User: The target is a BMC domain protein from Veillonella.

Target sequence: MASNTAICLWETNRIASGFALLDQLLKDYPISFVKHYRICPGKAFFILIADTDVVQQIEQILRDTKQIQYKTITGVHPDVLSVFQQKQKIPTVSHLGIYECSTTVAVFHLANHLAWHHQVHLLSLQIGIGLCGKSILTIAGSYSDLKTIEMELSERYPKDIVSFANISEPSTELLTLL

Starting binder: SREEEDEAVRRAYIAIRDTLRDIMDTLIALMGAAEAKGEEGSAPYAFYRNLYFAVKRTMFANGRLYFAYVDARAQ

This is the structural model for those sequences.
Amino acid sequence: MASNTAICLWETNRIASGFALLDQLLKDYPISFVKHYRICPGKAFFILIADTDVVQQIEQILRDTKQIQYKTITGVHPDVLSVFQQKQKIPTVSHLGIYECSTTVAVFHLANHLAWHHQVHLLSLQIGIGLCGKSILTIAGSYSDLKTIEMELSERYPKDIVSFANISEPSTELLTLL
Amino acid sequence: SREEEDEAVRRAYIAIRDTLRDIMDTLIALMGAAEAKGEEGSAPYAFYRNLYFAVKRTMFANGRLYFAYVDARAQ
Repeated sequence: MASNTAICLWETNRIASGFALLDQLLKDYPISFVKHYRICPGKAFFILIADTDVVQQIEQILRDTKQIQYKTITGVHPDVLSVFQQKQKIPTVSHLGIYECSTTVAVFHLANHLAWHHQVHLLSLQIGIGLCGKSILTIAGSYSDLKTIEMELSERYPKDIVSFANISEPSTELLTLL
Repeated sequence: SREEEDEAVRRAYIAIRDTLRDIMDTLIALMGAAEAKGEEGSAPYAFYRNLYFAVKRTMFANGRLYFAYVDARAQ
């Protein structure tokens, strides 16, 4: 089990310095995945995946660097990494759950909780841009699984879930857009 | 009354669900500690991993059975 994996999310309004720092981090640490985004107004947003101890060291550097905001998620389930790192064609499913999260951190926590504690299929994870970007998790399961998940998530993550939908027999057109 | 029975079953379901989640979290932590030591091939690790999956299957069954109860009572 790959419970020793962490995700580091960080953003800066000093784009050139952000890329210079990213280059230094990539040279100094064994980072297994990197993705970046340009966001309005004038920020760069970076997502790094590495072992937890590596992310903890990176965290110390980010904390000591001015004009950087960051968040980390530890103990990341392999299914969350898979659906985030590799966009996959969504198959035809009988029941679809869609969860809109208020932040990127929230969607990773939600996906991680479901992957570790439930037998559901994580179909897609669409992160918003920036630490406060609204993000979307799409899952599949039986009607009863989606209902039990809805009940639990409403209790456990009430501030993190902006909206949700359970859809029976979703159209092929919808599945291509998710 | 019927309403009292349904509320008692709901509370029992929630309590069991939360207990199973806590058990899985404990097993995840034990596996993580062993992984940090490079002990993924050890007998204790295999025990934690096997038990984690057994508990995870029980979480699925608990949810399925509860909503079967809810559906039956709605008719």

All structures and binding outcomes here come from computation, not measurement.

The first candidate is K56->R. In binder helix 2, K56 hydrogen-bonds to the target's A115 backbone and lies against H117, H118 and Q119. Is this version a better binder than the start?

Advisor: No, it is predicted to be far poorer. The model cannot place it reliably on the target, so there are no new contacts to read. Arginine keeps the charge, which suggests its broad, flat tip fits badly where lysine's small amine sits. K56 stays.

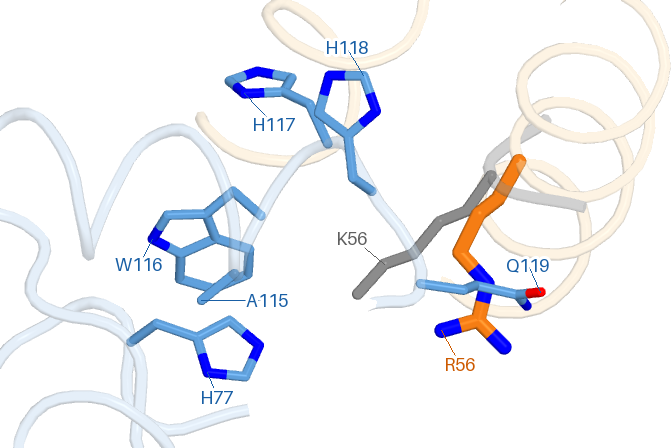
K56->R is overlaid on the starting pose near target A115, H117, H118 and Q119, with the old side chain gray, the new one orange and target residues blue. The close-ups each come from a single predicted structure, whose polar contacts are dashed; some don't hold up in repeat predictions, and the text doesn't count them.

User: In helix 1, R21 touches target H113 and H117 and sits near the similarly charged R156. Does R21->Y improve binding?

Advisor: Yes, predicted binding is far better. Tyrosine keeps both histidine contacts and adds packing and hydrogen bonds with target H118 and E152. It probably helps both by filling this polar patch and by removing charge repulsion. This candidate becomes the parent, the design that further mutations build on.

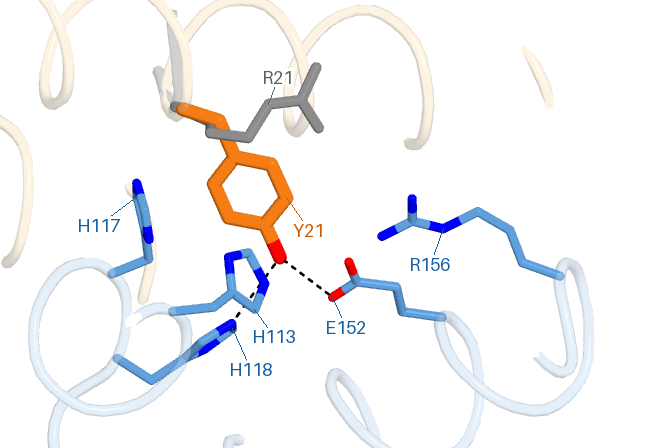
R21->Y is shown with target H113, H117, H118, E152 and R156.

User: F67, in helix 2, rests on target K147, T148 and M151. Does F67->V bind more poorly than the parent?

Advisor: No, it is predicted to bind more strongly. Valine meets target Y143, S144 and K147, while binder D71 gains a hydrogen bond to Y143 and a salt bridge with K147. This end of the helix may settle more favorably against the target. V67 is carried forward.

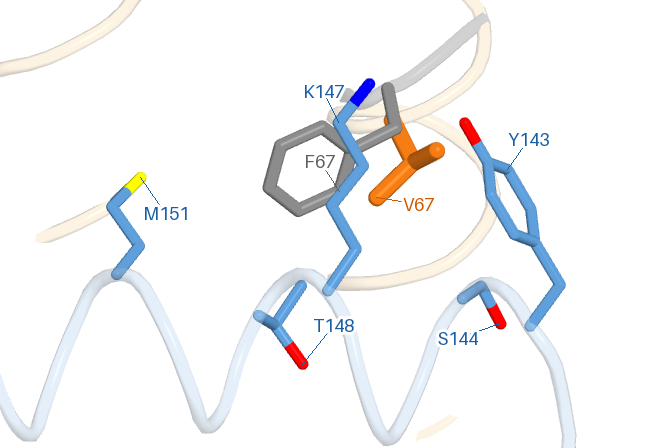
F67->V is shown with target Y143, S144, K147, T148 and M151.

User: E35, in helix 1, hydrogen-bonds to the backbone and side chain of target S3. Is the E35->Q candidate a better binder?

Advisor: No, the two are on par in the predictions. Glutamine keeps the backbone bond and touches target A2 and N4, so a negative charge seems unnecessary here. The parent keeps E35.

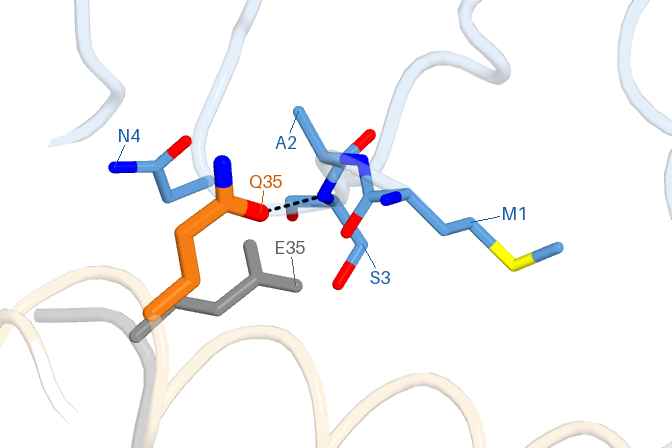
E35->Q is shown beside target M1, A2, S3 and N4.

User: I28, in helix 1, sits against target W116. Does binding improve with I28->E?

Advisor: No, it is computed to be far worse, and no dependable bound arrangement emerges. Glutamate likely pays a heavy price for shedding water beside the tryptophan ring, where isoleucine offers a nonpolar surface. I28 stays.

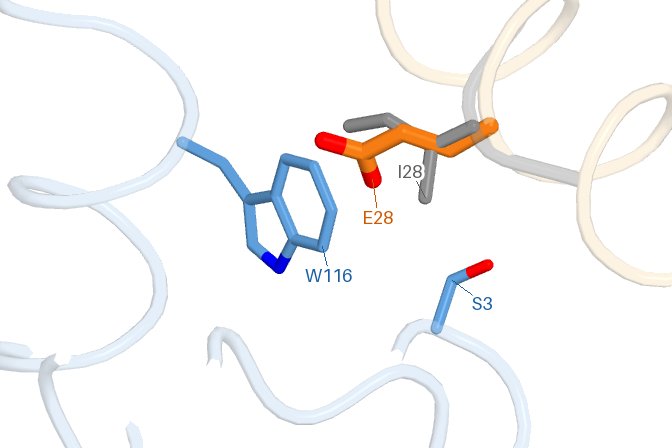
I28->E is overlaid on the parent's pose beside target S3 and W116.

User: D71, in helix 2, has that hydrogen bond to target Y143 and salt bridge with K147. Is D71->L weaker than the parent?

Advisor: Yes, it is predicted to be weaker. Leucine only grazes Y143 and can form neither polar interaction, which plausibly accounts for the loss. D71 is retained.

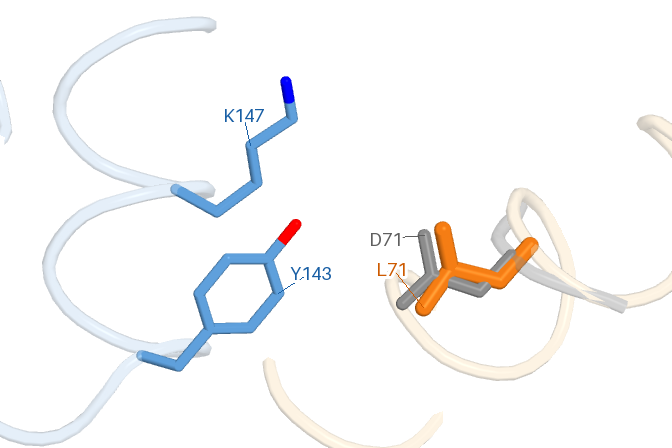
D71->L is shown with target Y143 and K147.

User: R57, in helix 2, just brushes target Q119. Does R57->P make a better binder?

Advisor: No, a poorer one by prediction. Proline has no lasting contact with the target. Elsewhere, binder K56 loses its bond to the target's A115 backbone and binder D18 its salt bridge with target R156, though other contacts form. Lacking a backbone amide hydrogen, proline probably distorts the helix right beside K56. The parent is unchanged.

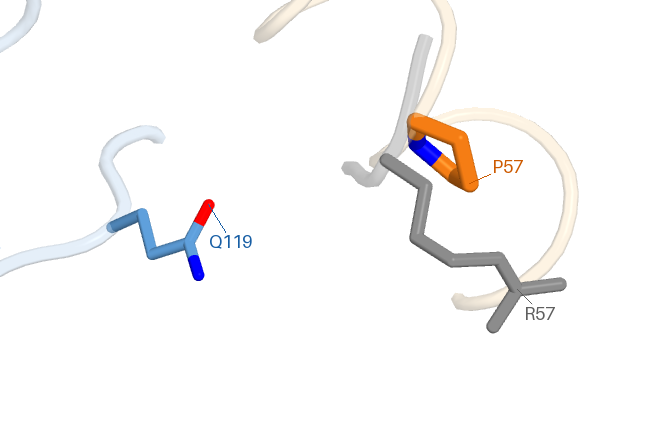
R57->P is shown near target Q119.

User: F60, in helix 2, lies against target Q119 and D145. Is binding better with F60->T?

Advisor: No, modelled binding is about the same. Threonine hardly reaches either residue, but binder R64 gains contact with target S144 and a salt bridge with D145. These may offset the missing ring, or the ring may contribute little. The mutation is not kept.

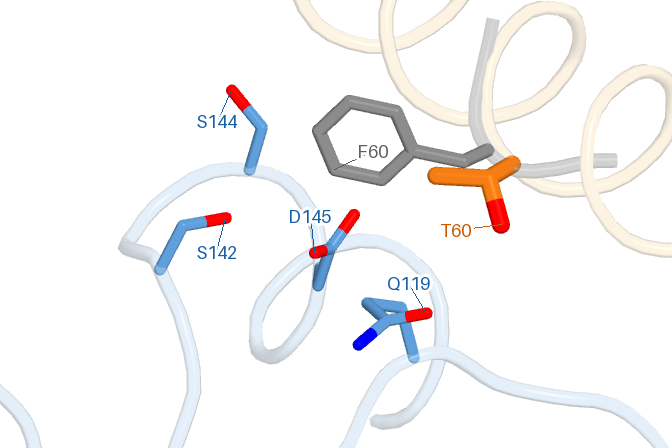
F60->T is shown with target Q119, S144 and D145.

User: Y21 lies against target H113, H117 and E152 and hydrogen-bonds to H118 and E152. Does Y21->S weaken binding?

Advisor: Yes, in the predictions it does. Serine makes only glancing contact with target H117, E152 and R156. A neutral side chain with a hydroxyl is apparently not enough: tyrosine's ring likely supplies both the packing and the reach for hydrogen bonding. Y21 stays.

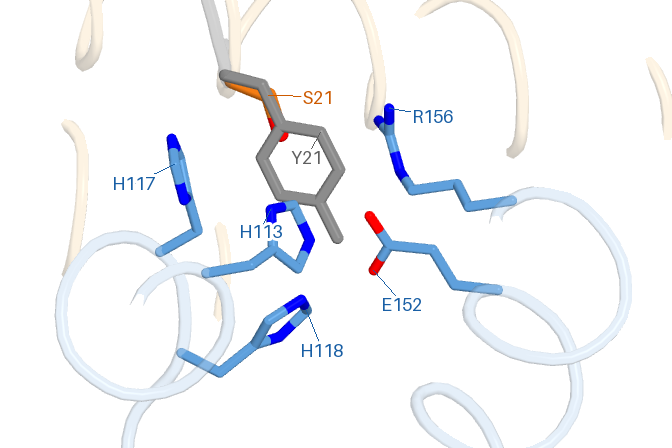
Y21->S is shown with target H113, H117, H118, E152 and R156.

User: Y66, in helix 2, leans on target M151. Is the Y66->F version better than the parent?

Advisor: No, they are computed to be on par. Phenylalanine keeps the M151 contact, suggesting that the hydroxyl adds little here. The parent keeps Y66.

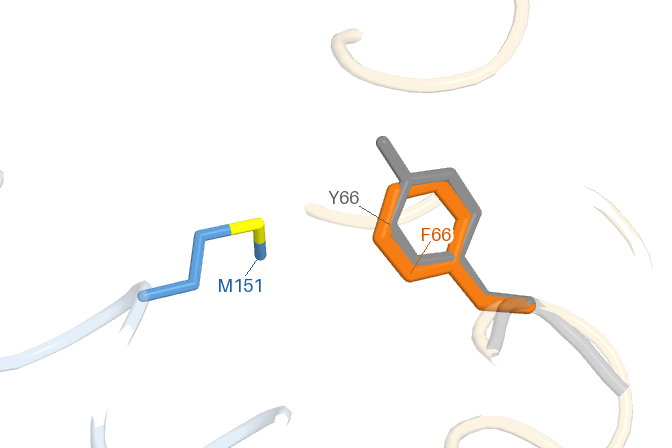
Y66->F is shown beside target M151.

User: In helix 2, M59 skims target H117, and F60 contacts target Q119 and D145. Does binding improve with M59->S and F60->V together?

Advisor: Yes, predicted binding is better. Serine still only skims H117, while valine sits against target H118 and Q119. The backbone of binder G63 gains a hydrogen bond to target T148, and binder E35 gains contacts with target S3 and N4. Smaller side chains may let the helix seat more snugly, but neither mutation is tested alone, so neither can take the credit. Both enter the parent.

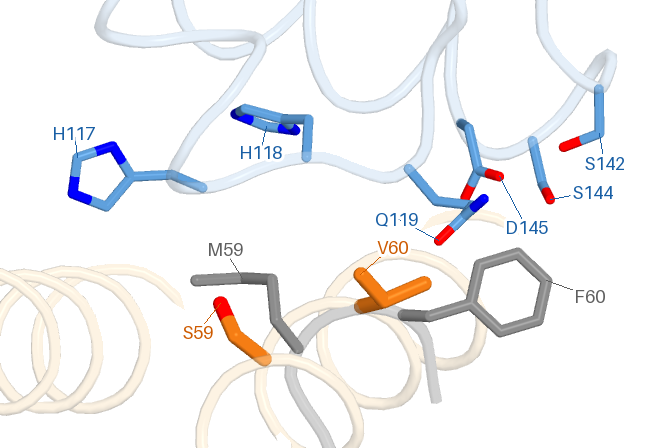
M59->S and F60->V are shown with target H117, H118, Q119 and D145.

User: R17, in helix 1, touches target E152, forms a salt bridge with E155 and lies near R156. Does R17->Q bind more poorly?

Advisor: No, predicted binding is comparable. Glutamine scarcely meets E152, but binder R10 now pairs with E155, and binder Y13 hydrogen-bonds to E152. These neighbors, along with less repulsion from R156, may compensate. R17 remains.

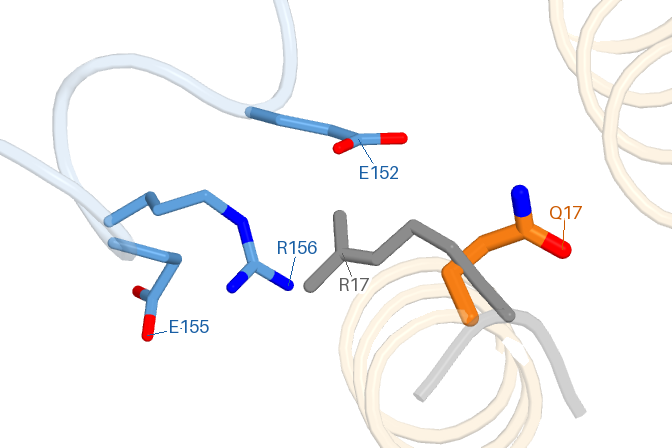
R17->Q is shown with target E152, E155 and R156.

User: V67 now contacts target S144, K147 and T148. Is V67->W a better binder?

Advisor: No, the model puts it level with the parent. Tryptophan covers target Y143, S144, K147 and M151, but binder D71 loses its hold on Y143 and binder R64 its contact with S144. Gains and losses may cancel. Since so large a ring is tolerated, size alone cannot explain valine's advantage over phenylalanine. V67 stays.

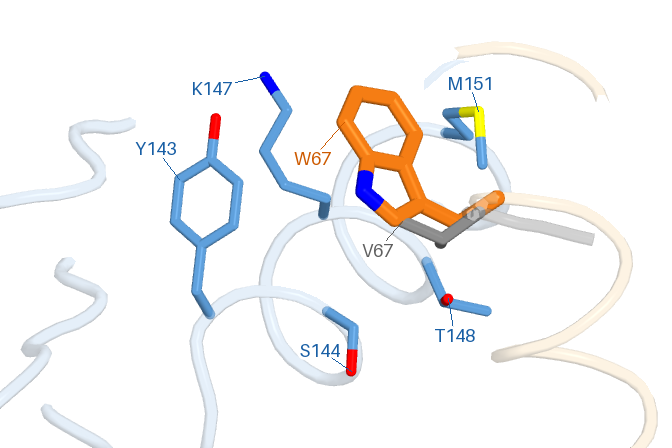
V67->W is shown with target Y143, S144, K147, T148 and M151.

User: A36, in helix 1, lightly touches target N4. Does A36->S bind better?

Advisor: No, it is predicted to be about the same. Serine's contact with N4 is equally faint, as suits a position at the rim of the interface. A36 is kept.

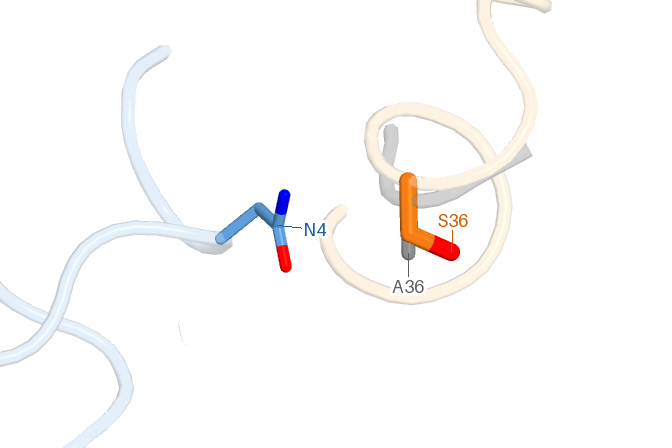
A36->S is shown near target N4.

User: V67->L replaces the valine resting on target S144, K147 and T148. Is it weaker than the parent?

Advisor: No, computed binding is comparable. Leucine keeps S144 and K147. Binder D71 again loses its bond to target Y143 without evident cost, so that bond alone probably does not explain the D71->L result. The parent retains V67.

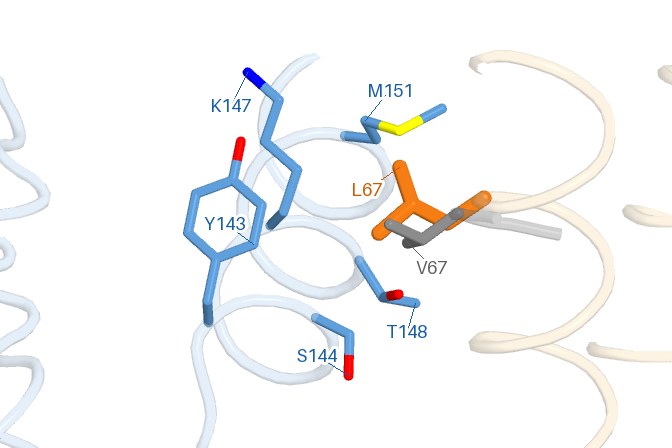
V67->L is shown with target Y143, S144, K147 and T148.

User: E35 touches target M1, A2 and S3 and hydrogen-bonds to the S3 and N4 backbones. Y45, in helix 2, hydrogen-bonds to the target's M1 backbone. Do E35->S and Y45->W together make a better binder?

Advisor: No, the candidate is predicted to match the parent. Serine is only just in reach of A2 and N4, and tryptophan of M1. The lost hydrogen bonds may be worth little because the target's N-terminus is likely flexible and exposed to water. Neither mutation is kept.

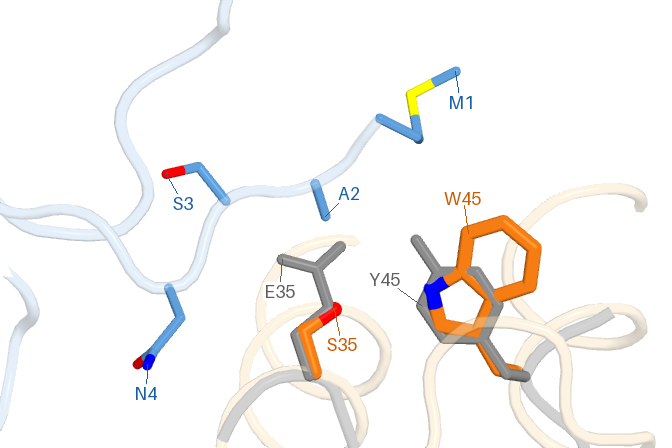
E35->S and Y45->W are shown with target M1, A2, S3 and N4.

User: Which design comes out best overall?

Advisor: The one carrying R21->Y, M59->S, F60->V and F67->V. It is predicted to bind far better than the start, with a confidently modelled interface.

Its sequence: SREEEDEAVRRAYIAIRDTLYDIMDTLIALMGAAEAKGEEGSAPYAFYRNLYFAVKRTSVANGRLYVAYVDARAQ

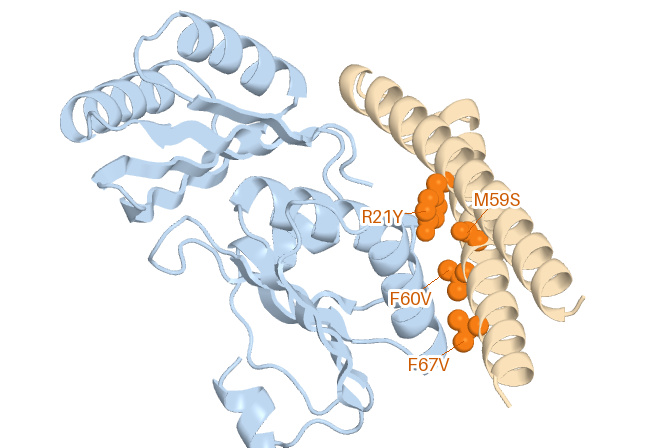
The whole final complex shows the target in pale blue and the binder in pale orange, with side chains that differ from the start as orange spheres.

User: What does this target want from a binder?

Advisor: The predictions favor an interface centered on the target's H113 to Q119 stretch. On the binder, that means tyrosine at 21 to pack among the histidines and hydrogen-bond to target H118 and E152, a nonpolar side chain such as isoleucine at 28 against target W116, and lysine at 56 to reach the target backbone. Binder M24, D25 and Y52 also contact this stretch, though no candidate tests them.

Along helix 2, the predictions favor serine and valine together at 59 and 60, and aspartate over leucine at 71, near target Y143 and K147. At 67 they prefer valine to phenylalanine, with leucine and tryptophan matching valine. Binder positions 17, 35, 36, 45 and 66 tolerate the mutations tried but gain nothing from them.

They disfavor a negative charge against target W116 and, on the binder, arginine at 56, arginine or serine in place of Y21, and a helix-disrupting proline at 57.